The starting design was an 80-residue helical minibinder that lay with its third and fourth helices against a largely helical face of the carrier domain of the hybrid PKS-NRPS synthetase traA from Penicillium crustosum. All structures and binding effects described here were inferred by computation, and none was measured.

Target sequence: ESLTETMLELRRLWVDVLNTGELGLDIGPSTSFFTVGGNSLLIVRLQSRIRQTFNVTVRLFDLIDANTLSDMTQKIEESL

Starting binder sequence: SDREFVQSRLQELLPHFTPAEKRTVKEGLKKLAALPPAKQREFVRQLRELVAEHKRLGSAKDDAAIAVAFHFSTDFIQLV

Predicted structure:
């Protein structure tokens, strides 16, 4: 499956924020942030990393609601 | 104490909770009280980290309220 540049960079941010294990994470477009170890603290850190990387602030509600890699990517692209 | 910490943080955020967030927190408090003491302590420890992170990041109170309400959600409280 092809990934956009935004999705690839967002996946990198997920990996950075989720840096919780020695095992590789299998993160695809339909993967939810919360099924691979995300929680309330980490979603807040992710919002900060998204702001730093994409120069946009996605509302926290939107990140919690649009929590798959693909849905979250769309929220970022809508804010660019 | 843990009880005082929780009460103080919820009081601080009270004007910023939506009605749905208030309901989530009220239900979460009931579930928290039913957890074994060790799980209650871990829940509060994670909440302290969340609150500290919002302060470090300078988060808006509305965003802090969203994250705290999510911390009390049924889906999250079961992960503690």
């Amino acid at each position: 499956e092809s990934l956009t540049e935004t999705m690839l960079e967002l996946r990198r941010l997920w990996v950075d924020v989720l840096n919780t294990g020695e095992l590789g994470l299998d993160i695809g477009p339909s993967t939810s942030f919360f099924t691979v170890g995300g929680n309330s603290l980490l979603i807040v850190r992710l919002q900060s990393r998204i702001r730093q990387t994409f120069n946009v602030t996605v509302r926290l509600f939107d990140l919690i609601d649009a929590n798959t890699l693909s849905d979250m990517t769309q929220k970022i692209e809508e804010s660019l | 104490s843990d009880r005082e910490f929780v009460q103080s943080r919820l009081q601080e955020l009270l004007p910023h909770f939506t009605p749905a967030e208030k309901r989530t927190v009220k239900e979460g408090l009931k579930k928290l009280a039913a957890l074994p003491p060790a799980k209650q302590r871990e829940f509060v420890r994670q909440l302290r980290e969340l609150v500290a992170e919002h302060k470090r990041l300078g988060s808006a109170k509305d965003d802090a309220a969203i994250a705290v309400a999510f911390h009390f959600s049924t889906d999250f409280i079961q992960l503690v």

On helix 3 of the binder, Leu50 rested against target Ser40, His54 against Val44 and Leu57 against Ser48, while Glu53 lay across target Leu41 and Arg45 and formed a salt bridge with the latter. On helix 4, Asp63 met target Leu60, Ile66 covered Leu60 and Phe61, and Phe70 sat among Phe34, Ser40 and Ile64. Binder His71 was hydrogen-bonded to target Ser40. Each candidate was built from, and compared with, the best design so far, termed the current lead.

Applied to the starting design, H54M was predicted to favor binding strongly. Both the histidine and the methionine lay against target Val44, and binder Leu57 now reached that valine as well. A flexible, nonpolar methionine probably suited this hydrophobic spot better than a polar imidazole ring, which is costly to remove from water without a hydrogen-bonding partner. The candidate became the current lead.

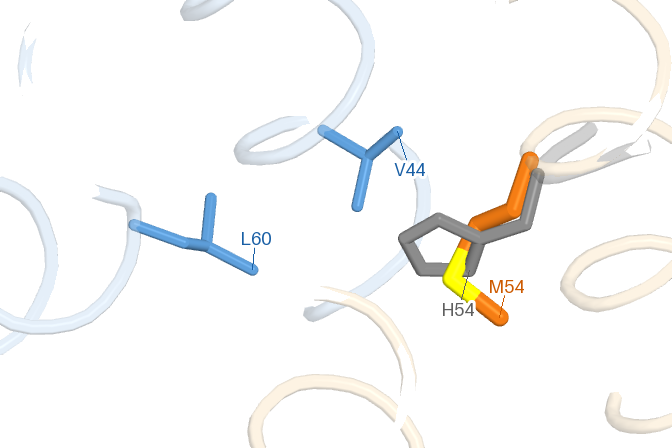
H54M beside target Val44 and Leu60, with the old side chain in gray, the new one in orange and target residues in blue. Each close-up shows one of several predicted models, with close polar atoms joined by dashes; the discussion ignores those that don't recur across predictions.

With E49L on the binder, predicted binding was level with the current lead. Glu49, on helix 3, had leaned on target Leu41, whereas the leucine only grazed it. Placing one hydrophobic residue near another thus produced no closer packing, and the substitution was not kept.

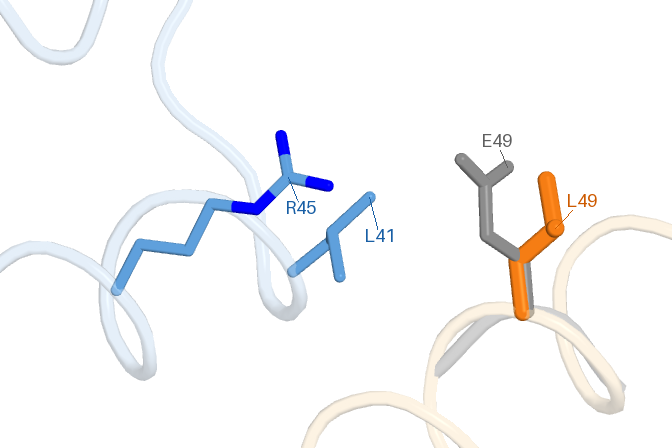
E49L with target Leu41 and Arg45.

After S8E+H71F, the binder was expected to hold the target about as tightly as the current lead did. Position 8, on helix 1, had no persistent target contact with either side chain. His71 only brushed target Ser40 in this lead, while the phenylalanine packed against it and made a backbone hydrogen bond to it. Binder Leu57 also gained contact with target Arg45. These additions brought no evident net benefit, and neither substitution was retained.

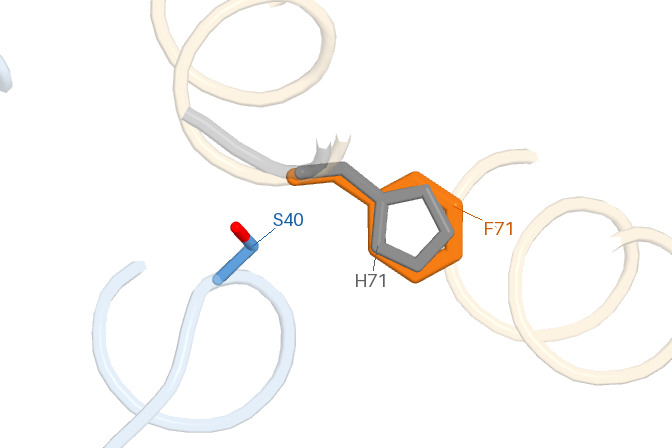
H71F with target Ser40.

For the I77A variant, the modelled interface bound better. Neither isoleucine nor alanine at this helix 4 position made lasting contact with the target, but the neighboring binder residue Gln78 gained a hydrogen bond to Asn39 in a target loop. Alanine favors helices and may have helped this end of helix 4 settle, although the contacts did not establish a cause. I77A was carried forward alongside H54M.

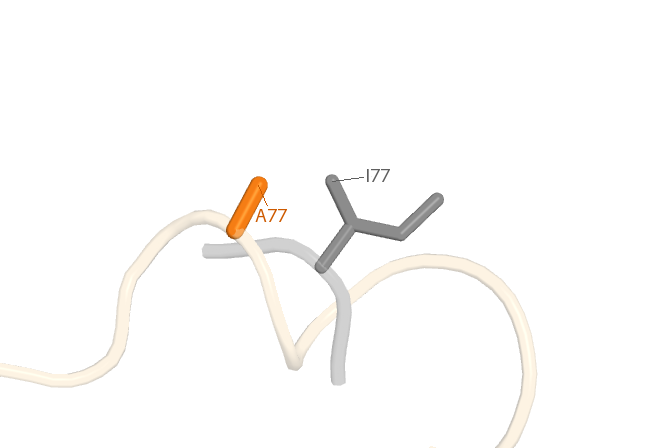
I77A, with no target residue close enough to be drawn.

Carrying A67I, the design was predicted to be a much weaker binder than the current lead. Ala67, on helix 4, had sat just within reach of target Ser40, Val44 and Leu60. Isoleucine pressed against Ser40, Ile43 and Val44, but binder Leu57 lost its contact with Val44, and binder Asp63 lost its hydrogen bonds to target Gln47 and the Leu60 backbone. The larger, β-branched side chain probably acted as a wedge where the two proteins needed to approach closely. Ala67 was kept.

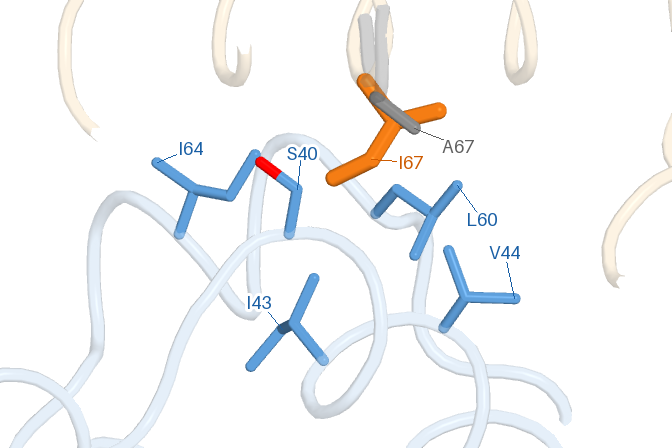
A67I among target Ser40, Ile43, Val44, Leu60 and Ile64.

The computed effect of E53I on binding was strongly detrimental. Isoleucine still lay against target Leu41 and Arg45 but could not form the salt bridge to Arg45, and binder Leu57 came away from target Val44. Losing the charge pair may have been especially costly with a short, β-branched replacement, which has limited freedom to adjust within a helix. The candidate was set aside.

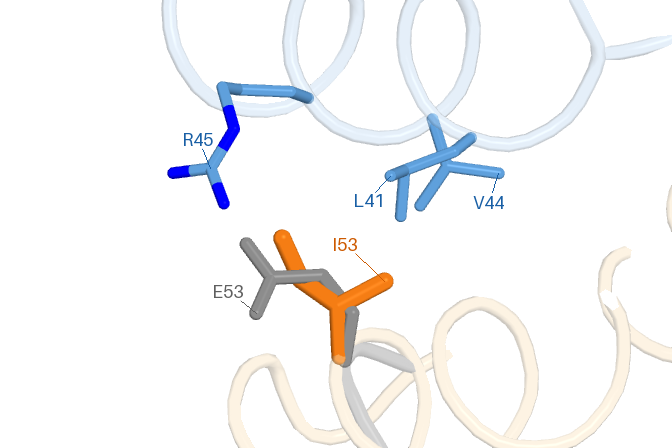
E53I with target Leu41, Val44 and Arg45.

Applied to the current lead, D63E was predicted to be binding-neutral. Glutamate preserved the aspartate's hydrogen bonds to target Gln47 and the Leu60 backbone, as well as its packing against Leu60. The longer acid added a salt bridge to target Arg59, while binder Leu57 lost contact with target Val44. Either carboxylate appeared able to serve this polar site, and Asp63 remained.

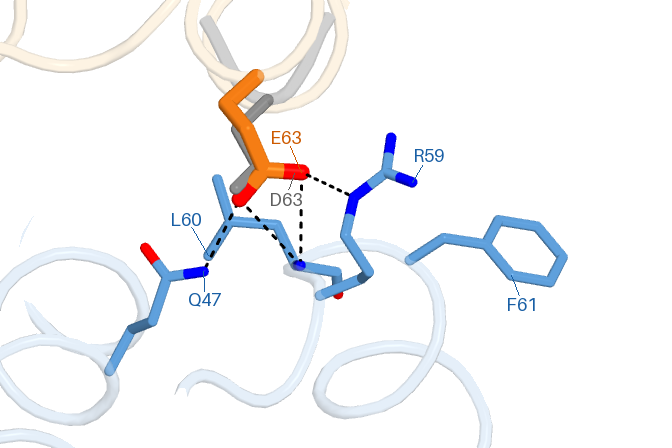
D63E with target Gln47, Arg59, Leu60 and Phe61.

With I66T+T74Y on the binder, predicted binding rose above that of the current lead. Both positions lay on helix 4. Ile66 had contacted only target Phe61 in this lead, whereas threonine met both Leu60 and Phe61. Thr74 had had no regular partner, but tyrosine lay against target Phe34 and hydrogen-bonded to its backbone, a dual role suited to an aromatic ring bearing a hydroxyl. Elsewhere, binder Asp62 and Asp63 gained salt bridges to target Arg59, while hydrogen bonds were lost from binder His71 to target Ser40 and from binder Gln78 to target Asn39 and the Gly38 backbone. The tyrosine was a plausible contributor, but neither substitution was tested alone, so the gain could be assigned only to the pair. Both entered the current lead.

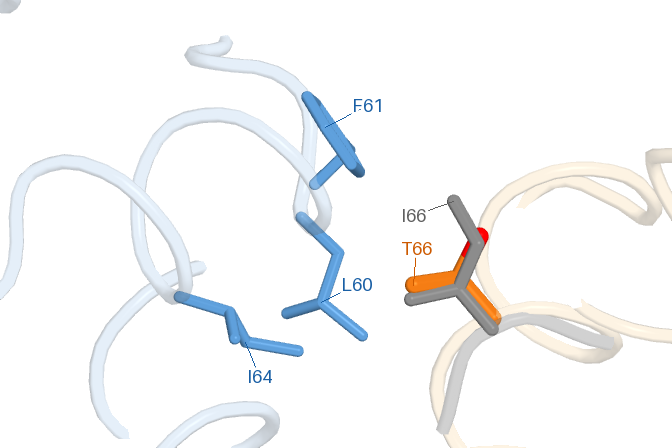
I66T with target Leu60, Phe61 and Ile64.

After H71T, the modelled binder gripped the target about as firmly as the current lead did. Where histidine had made only glancing contact with target Ser40, threonine hydrogen-bonded to it through both backbone and side chain. The salt bridge from binder Asp62 to target Arg59 was lost. New hydrogen bonds often yield little because they replace bonds to water, which may have applied here. The substitution was not adopted.

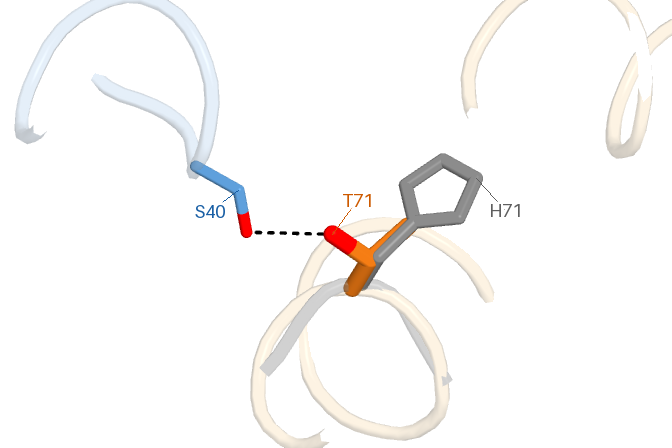
H71T with target Ser40.

For the D63L+A67T variant, the interface was predicted to bind far worse. Leu63 packed against target Gln47 and Leu60 but gave up the aspartate's hydrogen bonds to them and its salt bridge to Arg59. Thr67 bore on target Ser40 and Val44, which alanine had scarcely reached. Binder Asp62 also parted from target Arg59, and binder Thr66 from target Phe61. Removal of the polar anchor and crowding at position 67 were both credible causes, the latter consistent with A67I, but their shares could not be separated. The lead was unchanged.

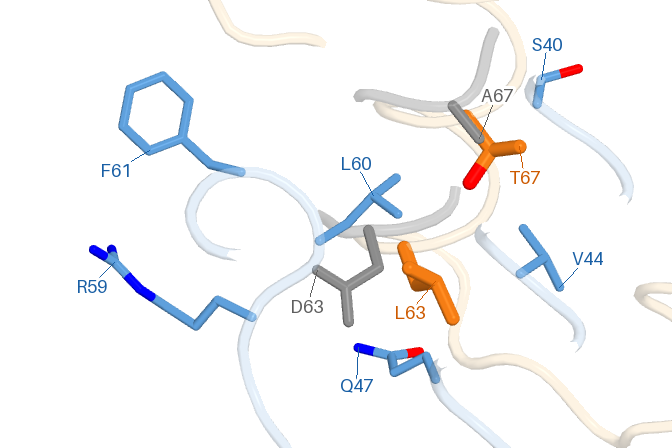
D63L+A67T with target Ser40, Val44, Gln47, Arg59, Leu60 and Phe61.

Carrying A34K, the binder was expected to be comparable in strength to the current lead. Neither alanine nor lysine at this helix 2 position engaged the target consistently, so the added charge had no evident partner there. Binder Asp62 again lost its salt bridge to target Arg59, without apparent cost. The substitution was not carried forward.

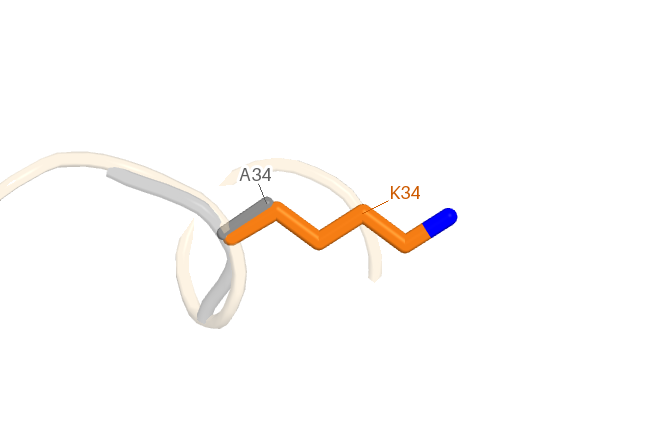
A34K, with no target residue near enough to be shown.

The predicted effect of E49R+F70Y on binding was neutral. Arg49 gave up the glutamate's contact with target Leu41 and brought a positive charge close to target Arg45. Tyr70 retained the phenylalanine's packing against target Phe34 and Ile64, though not against Ser40. Binder His71 gained a backbone hydrogen bond to target Ser40, and binder Asp62 lost its pairing with target Arg59. The interface seemed to tolerate the like charges and the extra hydroxyl, at least together and with an aromatic ring still in place. Neither substitution was kept.

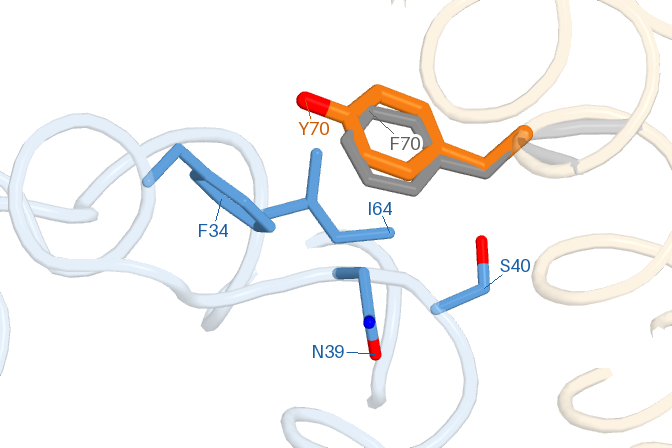
F70Y with target Phe34, Asn39, Ser40 and Ile64.

Introduced into the current lead, D62E neither favored nor disfavored predicted binding. Asp62, on helix 4, had formed a salt bridge with target Arg59, whereas the glutamate found no stable contact, and binder Asp63 lost its bridge to the same arginine. That both could go suggested that charge pairing with this loop residue contributed little. Asp62 was retained.

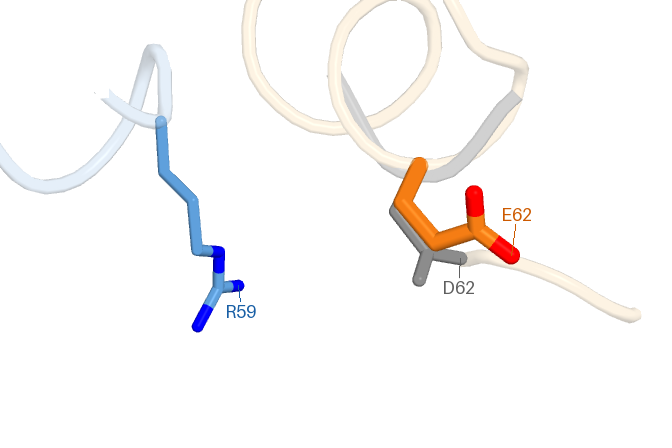
D62E with target Arg59.

With D63E on a binder that now included I66T+T74Y, computed binding was again flat relative to the current lead. Glutamate reproduced the aspartate's hydrogen bonds to target Gln47 and the Leu60 backbone, its salt bridge to Arg59 and its packing against Leu60. Agreement across the two backgrounds suggested that the site could accommodate an extra methylene when the carboxylate was preserved. The lead stayed as it was.

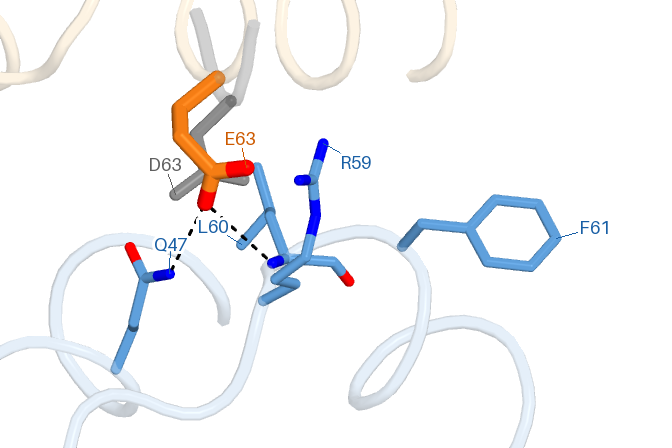
D63E beside target Gln47, Arg59, Leu60 and Phe61.

After P19E+S59V, the binder's predicted hold on the target was about as tight as that of the current lead. Position 19, on helix 2, made no sustained target contact before or after. In the loop between helices 3 and 4, Ser59 had skimmed target Val44, and valine only skimmed Val44 and Gln47, probably burying too little surface to matter. The salt bridge from binder Asp62 to target Arg59 was absent. The pair was not taken forward.

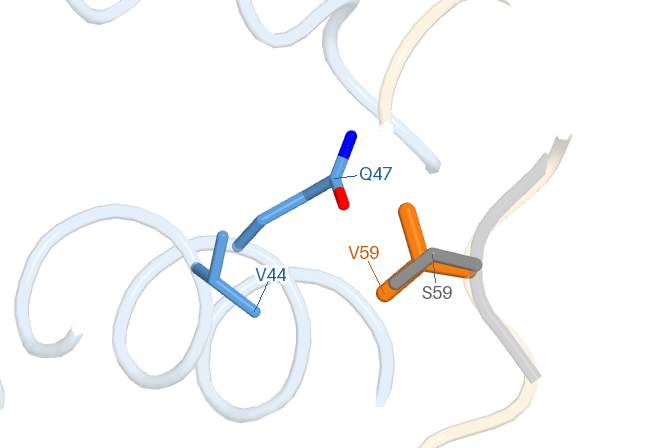
S59V with target Val44 and Gln47.

For the E53W+H71L variant, the modelled interface bound much as before. Tryptophan lay across target Leu41 and Arg45 without the glutamate's salt bridge. Leu71 packed against target Ser40, which histidine had hardly met, and made a backbone hydrogen bond to it, while binder Asp63 lost its bridge to target Arg59. Set beside E53I, this indicated that a charge at position 53 was not indispensable. The broad indole ring may have compensated against the leucine and arginine as isoleucine could not, or H71L may have offset a loss. Neither substitution was adopted.

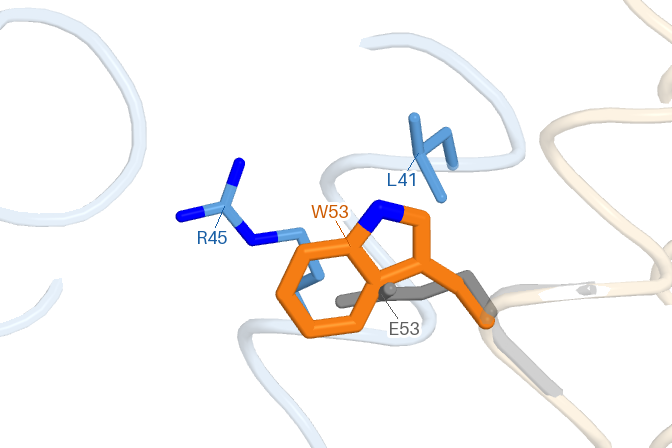
E53W with target Leu41 and Arg45.

Carrying E49D, the design was predicted to bind no differently from the current lead. The shorter acid scarcely reached target Leu41, against which glutamate had rested. Binder Arg56 came near the like-charged target Arg45, and binder Asp62 and Asp63 both lost their salt bridges to target Arg59. As in earlier candidates, neither position 49 nor those bridges appeared decisive, and Glu49 was kept.

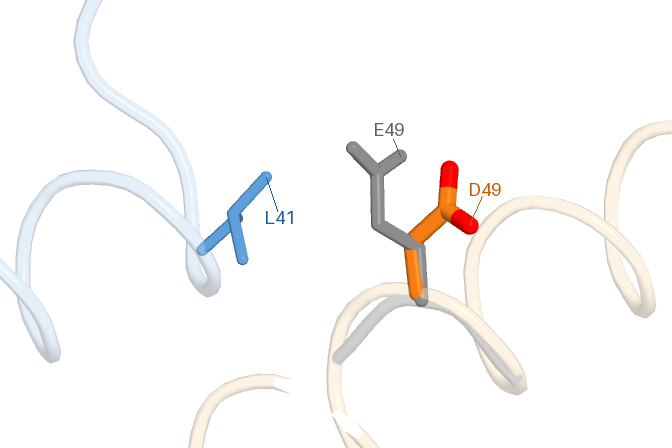
E49D with target Leu41.

The best design overall was therefore H54M+I66T+T74Y+I77A. It was predicted to bind far better than the starting design, and its interface was modelled with confidence.

Final binder sequence: SDREFVQSRLQELLPHFTPAEKRTVKEGLKKLAALPPAKQREFVRQLRELVAEMKRLGSAKDDAATAVAFHFSYDFAQLV

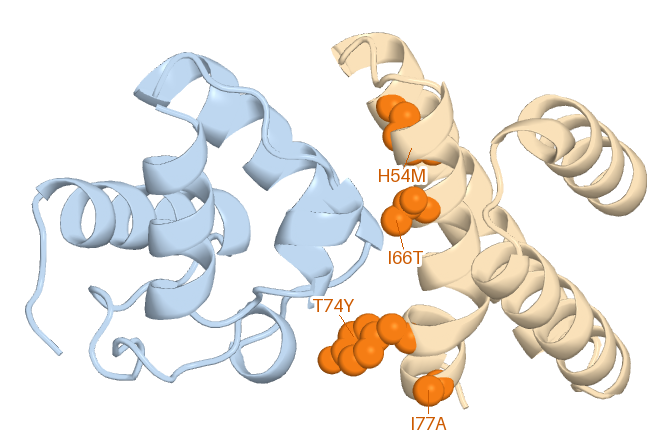
The whole final complex, with the target in pale blue, the binder in pale orange and side chains that differ from the starting design as orange spheres.

Taken together, the predictions favored a binder whose helix 3 presented nonpolar side chains to the target helix bearing Ser40 to Ser48, with Leu50 against Ser40 and Leu41, and Met54 and Leu57 against Val44. Methionine in place of histidine at position 54 gave the largest gain. At binder position 53, glutamate suited target Leu41 and Arg45, and tryptophan was tolerated in the company of H71L. On helix 4, the predictions favored a small alanine at position 67 and a carboxylate of either length at position 63, facing target Gln47 and the Leu60 backbone. They also favored Thr66 and Tyr74 as a pair, the former against target Leu60 and Phe61 and the latter against Phe34. An aromatic ring at binder position 70 covered target Phe34 and Ile64, and binder Asp75, which was never varied, hydrogen-bonded to the side chain and backbone of target Ser40 in the final model.

The changes to avoid, according to the predictions, were isoleucine at binder position 53 or 67, and leucine at 63 combined with threonine at 67. Candidates that varied binder position 49, added contacts from position 71 or rearranged only the charge pairs around target Arg59 offered no predicted advantage, so an added contact was not in itself a sign of a better design.